Side-chain swaps in a nanobody against a HIT domain-containing protein

The target was a HIT domain-containing protein from Methanomicrobiales.

Target sequence: MLLANDLAYARFDLYPVSPGHLLLIPFRHVASFFEATEAEQAALLSLVHDARRLLDERYAPDGYNIGVNIGAAAGQSVMHLHVHVIPRYVGDMEDPKGGVRGVIPGRRGY

Starting nanobody, numbered sequentially along its chain: QVQLVESGGSLVQPGGSLRLSCAASGRTISDLSMGWFRQAPGKEREFVAAIILKEDRTNYADSAKGRFTLSRDNTKNTVYLQMNSLKPDDTAVYYCAATTYNTYSAREDKYDYWGQGTQVTVSS

Predicted starting complex, target first:
């Protein structure tokens, strides 16, 4: 296990979007962030900070996108909650403006 | 300590090709991320390309995409920049840079080790 606390753990994504792409996952089998307890949500957020620290040390990224897919309409394919921590690097795409708005590609820009 | 030595810079005609080499010592390149930057006279140094050697993940500046290719030879502890379809705007001193971070950022402040540079001149 790469990182863990009482209620959640981290591992590298098997199919990373970028170098260092991490998944943060509660130990309890729960599909939705909204079904996680307040304690589990707090543990996941604490783990985001730990993940950032590890990624800063190993990958020195220039930024991050953090997100969750909840439900099939949002692209959730594994029904166990995953918080994505995706490191970003200057130059990794043309015109990154919009960030997470790119979940609908034609609507990323503003 | 990592030392980097660039070679292969020369005078070429527009449309020509050139391969730059960056030989590393002090560490195996498999433990490094390495990049190429360039500086034309009177201009700021700019990013060309970078590779995370452990992951074989690359990042190319828009000006390099489709024309320049990174490769490596682990037995010579060397990274190469193959430059095709060269233009006068490619005229610059080309610098090799490296870091122990697993990064391919275009920011030069992410790279701790730098070579001395090799001159590329594209002129008729």
């Amino acid at each position: 296990m790469l990182l863990a606390n009482d209620l959640a753990y981290a591992r590298f994504d098997l199919y990373p979007v970028s170098p260092g792409h991490l998944l943060l996952i509660p130990f309890r089998h729960v599909a939705s962030f909204f079904e996680a307890t307040e304690a589990e949500q707090a543990a996941l957020l604490s783990l985001v900070h730990d993940a950032r620290r590890l990624l800063d040390e190993r990958y020195a990224p220039d930024g991050y996108n953090i997100g969750v897919n909840i439900g099939a309409a949002a692209g959730q394919s594994v029904m166990h909650l995953h918080v994505h921590v995706i490191p970003r690097y200057v130059g990794d795409m043309e015109d990154p403006k919009g960030g997470v708005r790119g979940v609908i590609p034609g609507r990323r820009g503003y | 300590q990592v030392q980097l030595v660039e070679s292969g810079g020369s005078l070429v005609q527009p449309g020509g090709s050139l391969r730059l080499s960056c030989a590393a010592s002090g560490r195996t390149i498999s433990d490094l991320s390495m990049g190429w930057f360039r500086q034309a006279p009177g201009k700021e140094r700019e990013f060309v390309a970078a590779i995370i050697l452990k992951e074989d993940r690359t990042n190319y500046a828009d000006s390099a995409k489709g024309r320049f290719t990174l490769s490596r030879d682990n037995t010579k502890n060397t990274v190469y920049l193959q430059m095709n379809s060269l233009k006068p705007d490619d005229t610059a001193v080309y610098y090799c840079a490296a870091t122990t971070y697993n990064t391919y950022s275009a920011r030069e402040d992410k790279y701790d080790y730098w070579g001395q540079g090799t001159q590329v001149t594209v002129s008729s």

All structures and binding outcomes described here were predicted by computation, and none was measured in an assay.

1. The first mutant carried I52V in the binder's CDR2, where I52 rested against P19 in a target loop. Against its parent, the starting design, it won on predicted affinity. V52 still touched P19, and three contacts appeared elsewhere: binder E55 met P19, binder R57 hydrogen-bonded to the backbone of target P16, and binder Y101 met target Y59. Removing one carbon may have let the neighbouring residues settle closer. This mutant became the parent.

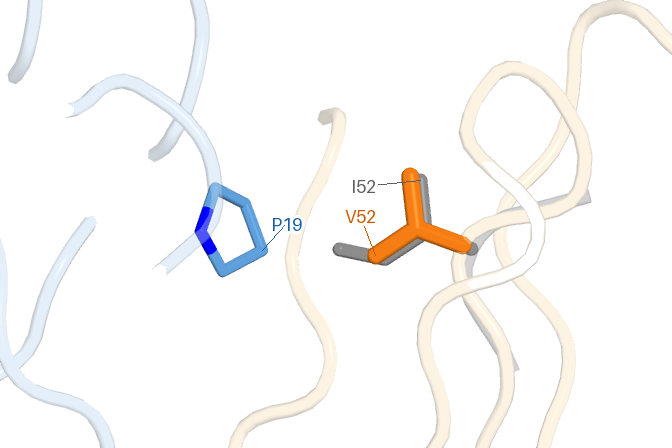
The I52V swap beside target P19, with the old side chain in gray, the new one in orange and target residues in blue. Only one of the repeated predictions is pictured each time, with dashes for its possible hydrogen bonds; some don't hold up in repeat predictions, and the text doesn't count them.

2. E55Y replaced a CDR2 glutamate that lay against target P19 and hydrogen-bonded to target Y59. Once it was introduced, the nanobody became a far weaker binder in the prediction. No reliable bound structure emerged, so new contacts could not be assigned. The ring may have been too bulky for the space beside P19. E55 was kept.

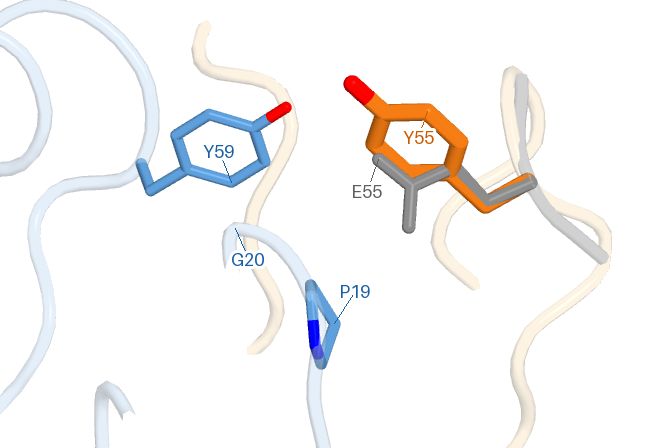
E55Y overlaid on the parent's pose, with target P19, G20 and Y59.

3. Y101R, T103G and Y104F were made together in CDR3. Y101 had touched target E57, Y59 and A60, T103 had bonded to the Y59 backbone and touched Y89, and Y104 had lain against P19 and Y89. The mutant's predicted interface was far worse than the parent's, and its position on the target was uncertain. Losing an aromatic ring, loosening the loop with glycine or removing a hydroxyl could each have contributed. All three swaps were dropped.

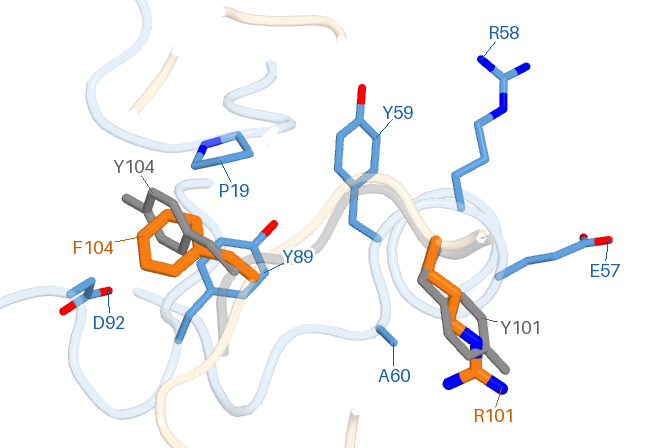
Y101R and Y104F with target P19, E57, R58, Y59, A60, Y89 and D92.

4. T103S was tested alone, at the threonine that hydrogen-bonded to the backbone of target Y59 and leaned on target Y89. In the model it appeared to impair binding severely, leaving no trustworthy pose. Serine retains the hydroxyl but lacks the methyl group, which suggested that threonine's branched shape mattered, either for packing or for steadying CDR3. The parent was retained.

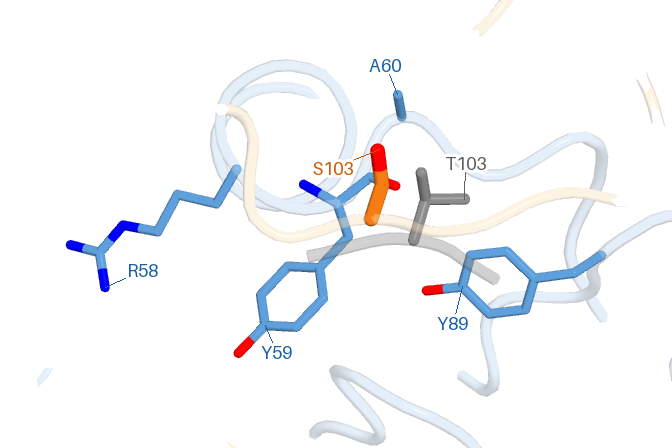
T103S on the parent's pose, near target R58, Y59, A60 and Y89.

5. T103Y put an aromatic ring at the same site, between the target's Y59 backbone and Y89. Against the parent, this mutant lost heavily on predicted affinity and could not be placed with confidence. With both a smaller and a larger hydroxyl-bearing residue faring badly, the site seemed to need a close fit to threonine. T103 stayed.

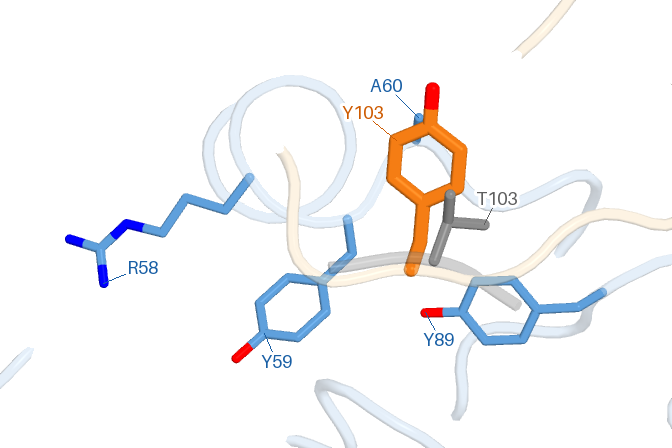
T103Y on the parent's pose, with target R58, Y59, A60 and Y89.

6. S105I changed a CDR3 serine that hydrogen-bonded to D62, on a target strand, and touched target Y89. With this swap, the nanobody was predicted to bind far more weakly, and no dependable complex was obtained. Isoleucine cannot donate a side-chain hydrogen bond, and it probably crowded the carboxylate with hydrocarbon. The swap was discarded.

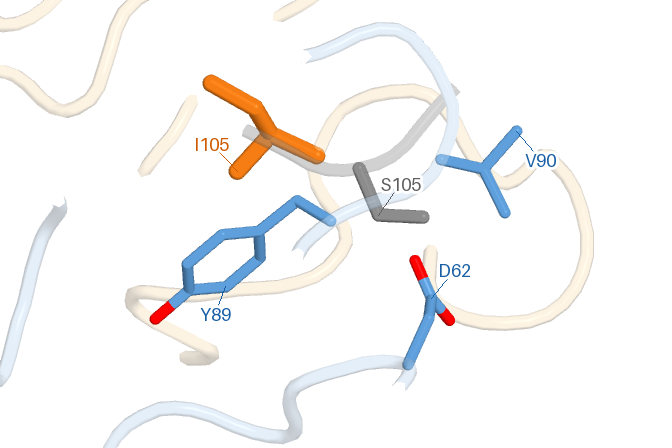
S105I superimposed on the parent's pose, beside target D62, Y89 and V90.

7. Y104T shortened the CDR3 residue that spanned two target loops by touching both P19 and Y89. The computed interface was much poorer than the parent's, with no well-defined binding position. A tyrosine ring offers a broad face to proline and to other aromatics, and threonine was probably too short to reach both partners. Y104 was kept.

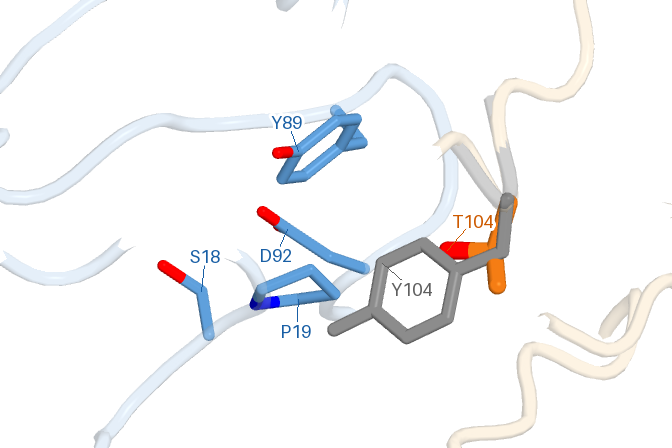
Y104T on the parent's pose, among target S18, P19, Y89 and D92.

8. N102Y altered a CDR3 residue that touched Y59 in a target helix and shared a backbone-to-backbone hydrogen bond with target R58. The modelled swap appeared to enhance binding. Y102 had the same partners as the asparagine, so no new contact explained the gain, although its ring may have covered Y59 more fully. This mutant, carrying I52V and N102Y, became the parent.

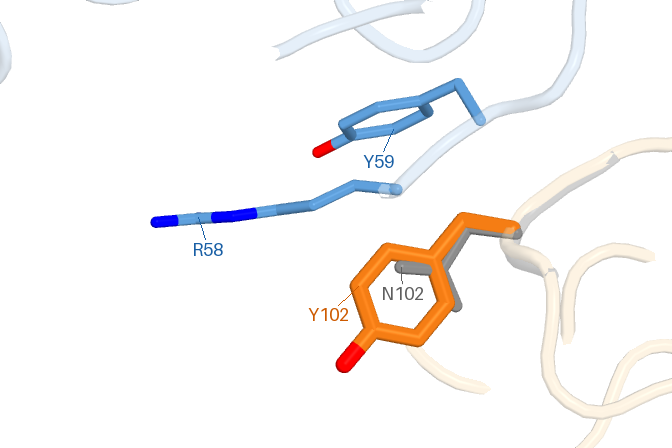
N102Y next to target R58 and Y59.

9. R107L replaced a CDR3 arginine that formed a salt bridge with target D62 and lay against both that residue and target V90. The mutant lost to the parent by a wide margin on predicted affinity and gave no reliable pose. Leucine cannot pair with a carboxylate, and in this parent there may have been too little contact elsewhere to make up the loss. The parent was unchanged.

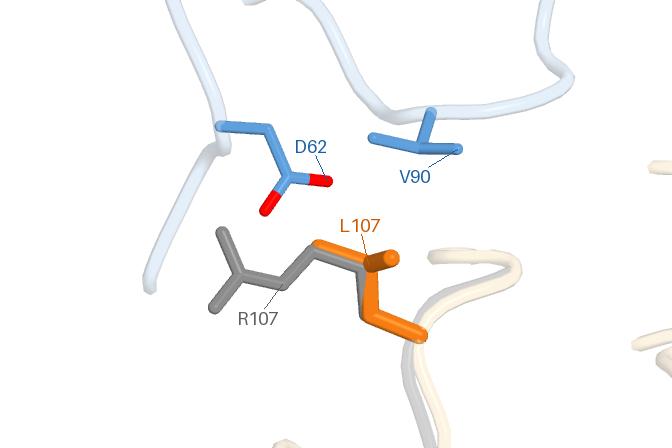
R107L overlaid on the parent's pose, with target D62 and V90.

10. E55G, Y104N and R107P were combined. In the parent, E55 contacted target P19 and Y59, Y104 bridged P19 and Y89, and R107 engaged D62 and V90. With these swaps, the nanobody became a much weaker predicted binder whose placement was unresolved. The mutant gave up a hydrogen bond, a ring and a salt bridge, and proline may have distorted CDR3, but these effects could not be separated. None of the swaps was kept.

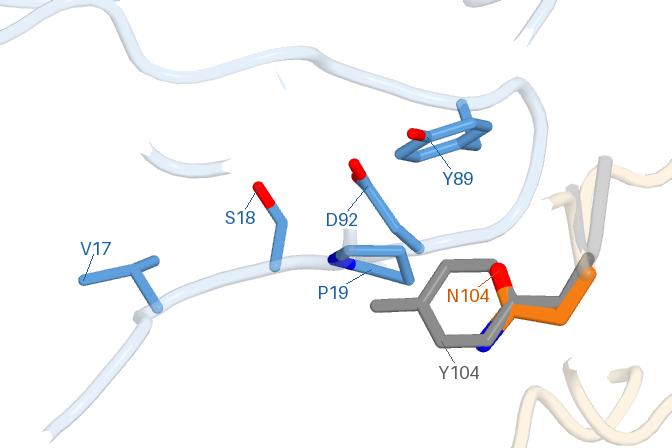
Y104N on the parent's pose, with target V17, S18, P19, Y89 and D92.

11. The next mutant joined E55Y with A106G and R107S. E55 had contacted target P19 and Y59, and R107 target D62 and V90, while A106 had nestled against V90 and made a backbone-to-backbone hydrogen bond with it. The predicted interface fell far below the parent's, and no credible complex was found. E55Y had been damaging alone, so the result said little about the other two swaps, though both trimmed side chains next to V90. The parent stood.

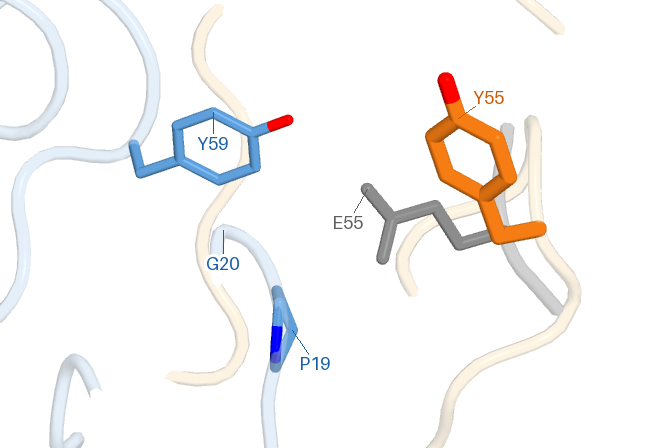
E55Y superimposed on the parent's pose, near target P19, G20 and Y59.

12. E55L, R57F and R107L exchanged three charged binder residues for hydrophobic ones. E55 had touched target P19 and bonded to Y59, R57 had bonded to the backbones of P16 and V17, and R107 had paired with D62 and touched V90. In the model, the combination appeared to enhance binding. The hydrogen bonds and salt bridge of those residues disappeared, but L55 stayed against P19, L107 stayed against V90, and F57 lay along target P16, V17, S18 and P19. Binder Y104 also reached target D92. Since R107L alone had been harmful, the new CDR2 packing plausibly compensated for the lost salt bridge, though no single swap could be credited. All three entered the new parent.

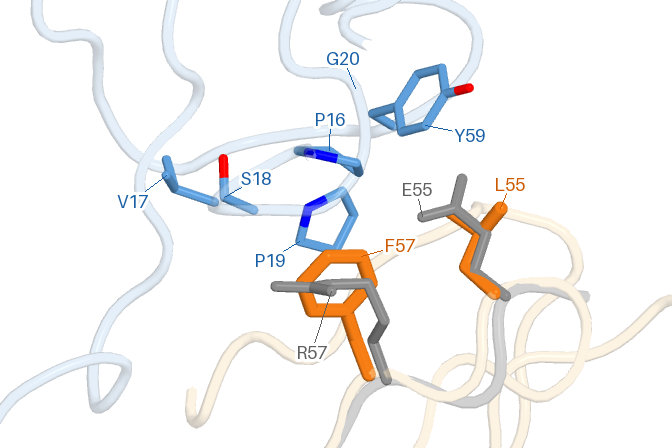
R57F and E55L with target P16, V17, S18, P19, G20 and Y59.

13. S105T added a methyl group to the serine that bonded to target D62 and touched target Y89. Against the parent, the mutant lost on predicted affinity. T105 preserved both contacts, but binder N59 no longer rested on target G91. As with isoleucine, a branched side chain may have been too large here, in this case shifting the binder a little. S105 was retained.

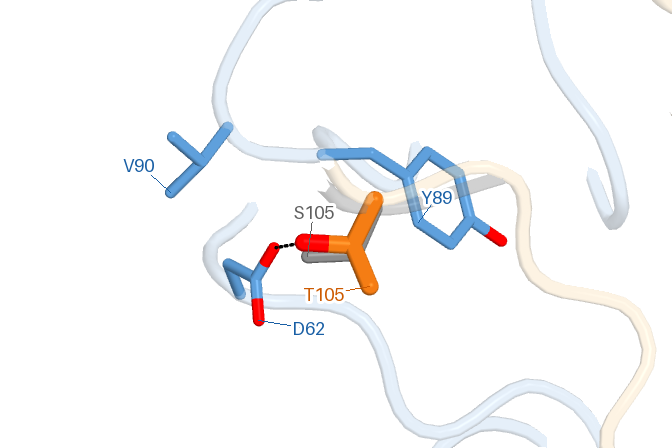
S105T beside target D62, Y89 and V90.

14. F57L changed the CDR2 ring that covered the target loop from P16 to P19. Once it was introduced, the nanobody was expected to be a far weaker binder. L57 reached only P19, and binder N59 lost its contact with target G91. Hydrophobicity alone seemed insufficient, probably because this stretch of loop suited a broad, flat side chain. F57 stayed.

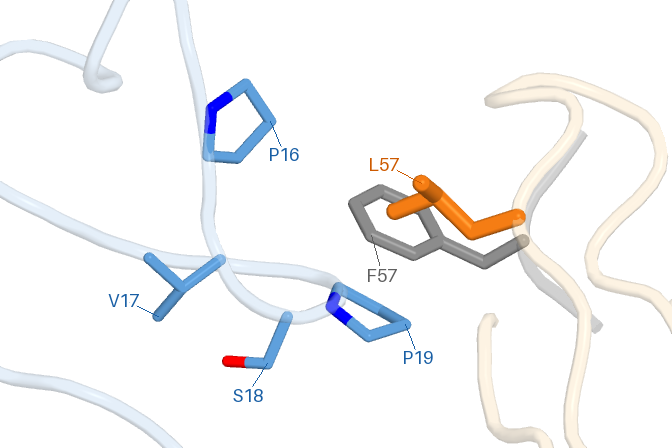
F57L against target P16, V17, S18 and P19.

15. Y102Q replaced the tyrosine that lay on target Y59 and bonded through its backbone to target R58. The predicted interface was worse than the parent's. Q102 kept both interactions, so the contacts alone did not explain the decline. However, asparagine and glutamine had now both trailed tyrosine, suggesting that a ring packed against Y59 better than an amide did. Y102 was kept.

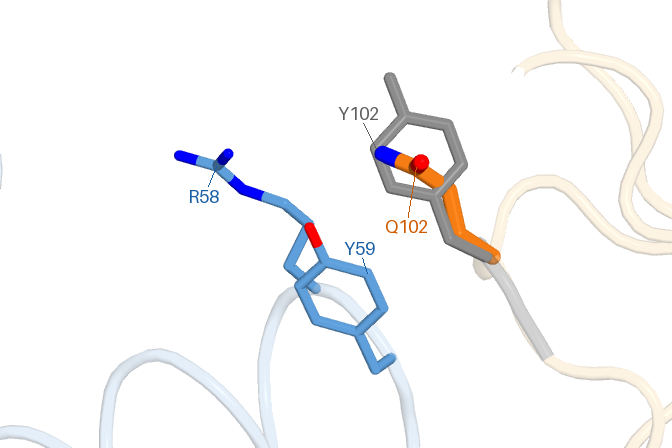
Y102Q next to target R58 and Y59.

16. Y101W enlarged a CDR3 ring that by now touched target E57, R58, Y59 and A60. The modelled swap appeared to leave binding essentially unaffected. W101 hydrogen-bonded to the E57 backbone and packed against R58 and A60, but no longer touched Y59. The new bond may have roughly balanced the lost packing. With no clear gain, the parent kept Y101.

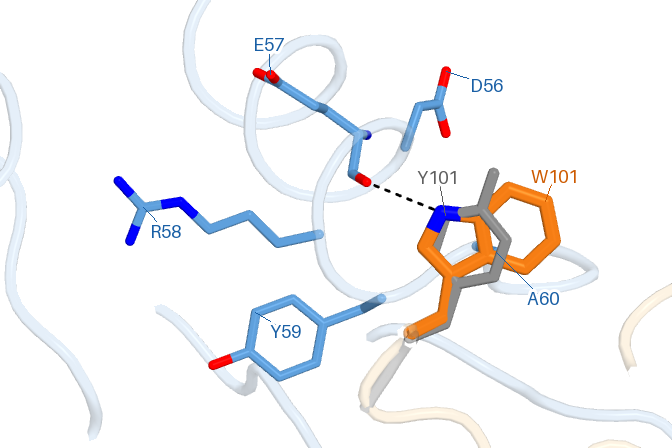
Y101W with target D56, E57, R58, Y59 and A60.

17. F57Y added a hydroxyl to the binder ring lying along target P16, V17, S18 and P19. This mutant lost to the parent on predicted affinity. Y57 gained a hydrogen bond to the P16 backbone and still touched P16, S18 and P19, but no longer V17. Accommodating the hydroxyl may have moved the ring, costing more in packing than the bond returned. The swap was dropped.

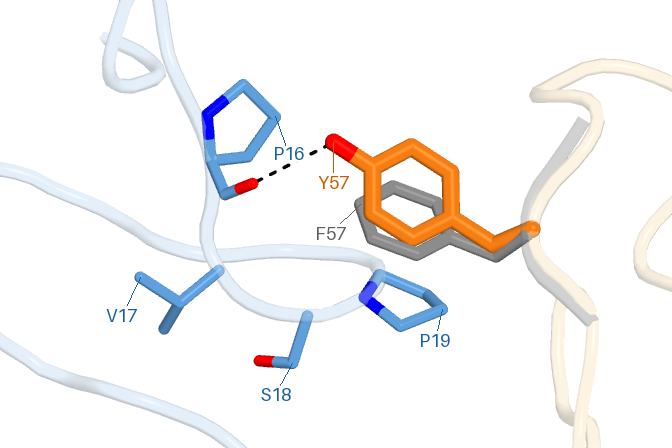
F57Y along target P16, V17, S18 and P19.

18. F57L, N59D and L107I were introduced together. Binder F57 had covered target P16 to P19, N59 had bonded to the V90 backbone and touched G91, and L107 had rested on V90. The nanobody became a much weaker binder in the prediction, with no reliable pose. F57L, already very harmful alone, could have accounted for this. Aspartate also lacks asparagine's side-chain hydrogen-bond donor, but neither its effect nor that of L107I was isolated. The parent was retained.

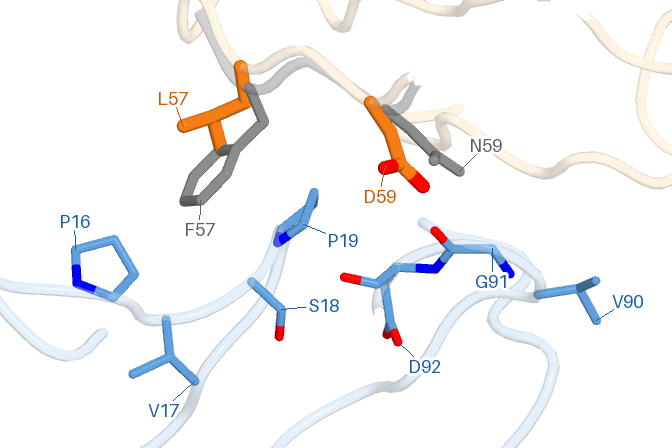
F57L and N59D on the parent's pose, with target P16 to P19 and V90 to D92.

The best design overall was mutant 12, carrying I52V, E55L, R57F, N102Y and R107L. It was predicted to bind far better than the starting nanobody, with a confidently modelled interface.

Final sequence: QVQLVESGGSLVQPGGSLRLSCAASGRTISDLSMGWFRQAPGKEREFVAAIVLKLDFTNYADSAKGRFTLSRDNTKNTVYLQMNSLKPDDTAVYYCAATTYYTYSALEDKYDYWGQGTQVTVSS

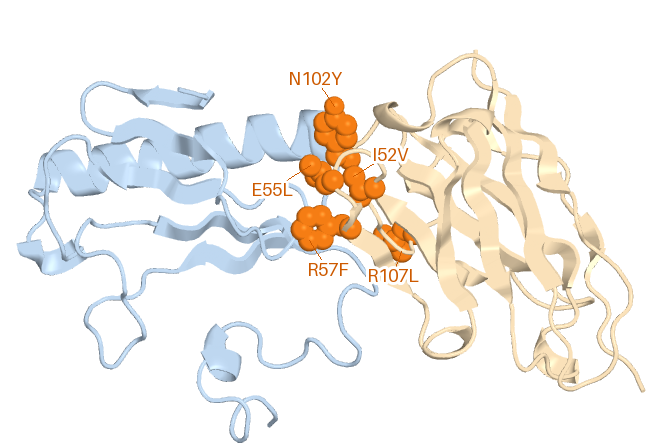
The final complex, with the target in pale blue, the binder in pale orange and the side chains that differ from the start as orange spheres.

For this target, the predictions favored nonpolar cover over its P16 to P19 loop, supplied in CDR2 by a compact V52, by L55 and especially by the flat ring of F57. Along the target's helical E57 to Y59 and the adjoining A60, they favored aromatics in CDR3: tyrosine or tryptophan at 101 and tyrosine at 102. Binder T103 and Y104 suited target Y89, with Y104 also reaching P19 and D92.

Polar contacts remained at specific sites. Target D62 was met by the small hydroxyl side chain of binder S105 and by a salt bridge from K110, which was never varied. The backbone of target V90 bonded to binder N59 and A106, while L107 packed against V90.

The predictions argued against resizing binder T103, putting a branched residue at 105, shrinking the ring at 104, placing tyrosine at 55, or exchanging F57 for leucine or tyrosine. They supported giving up the R107 salt bridge only in combination with L55 and F57.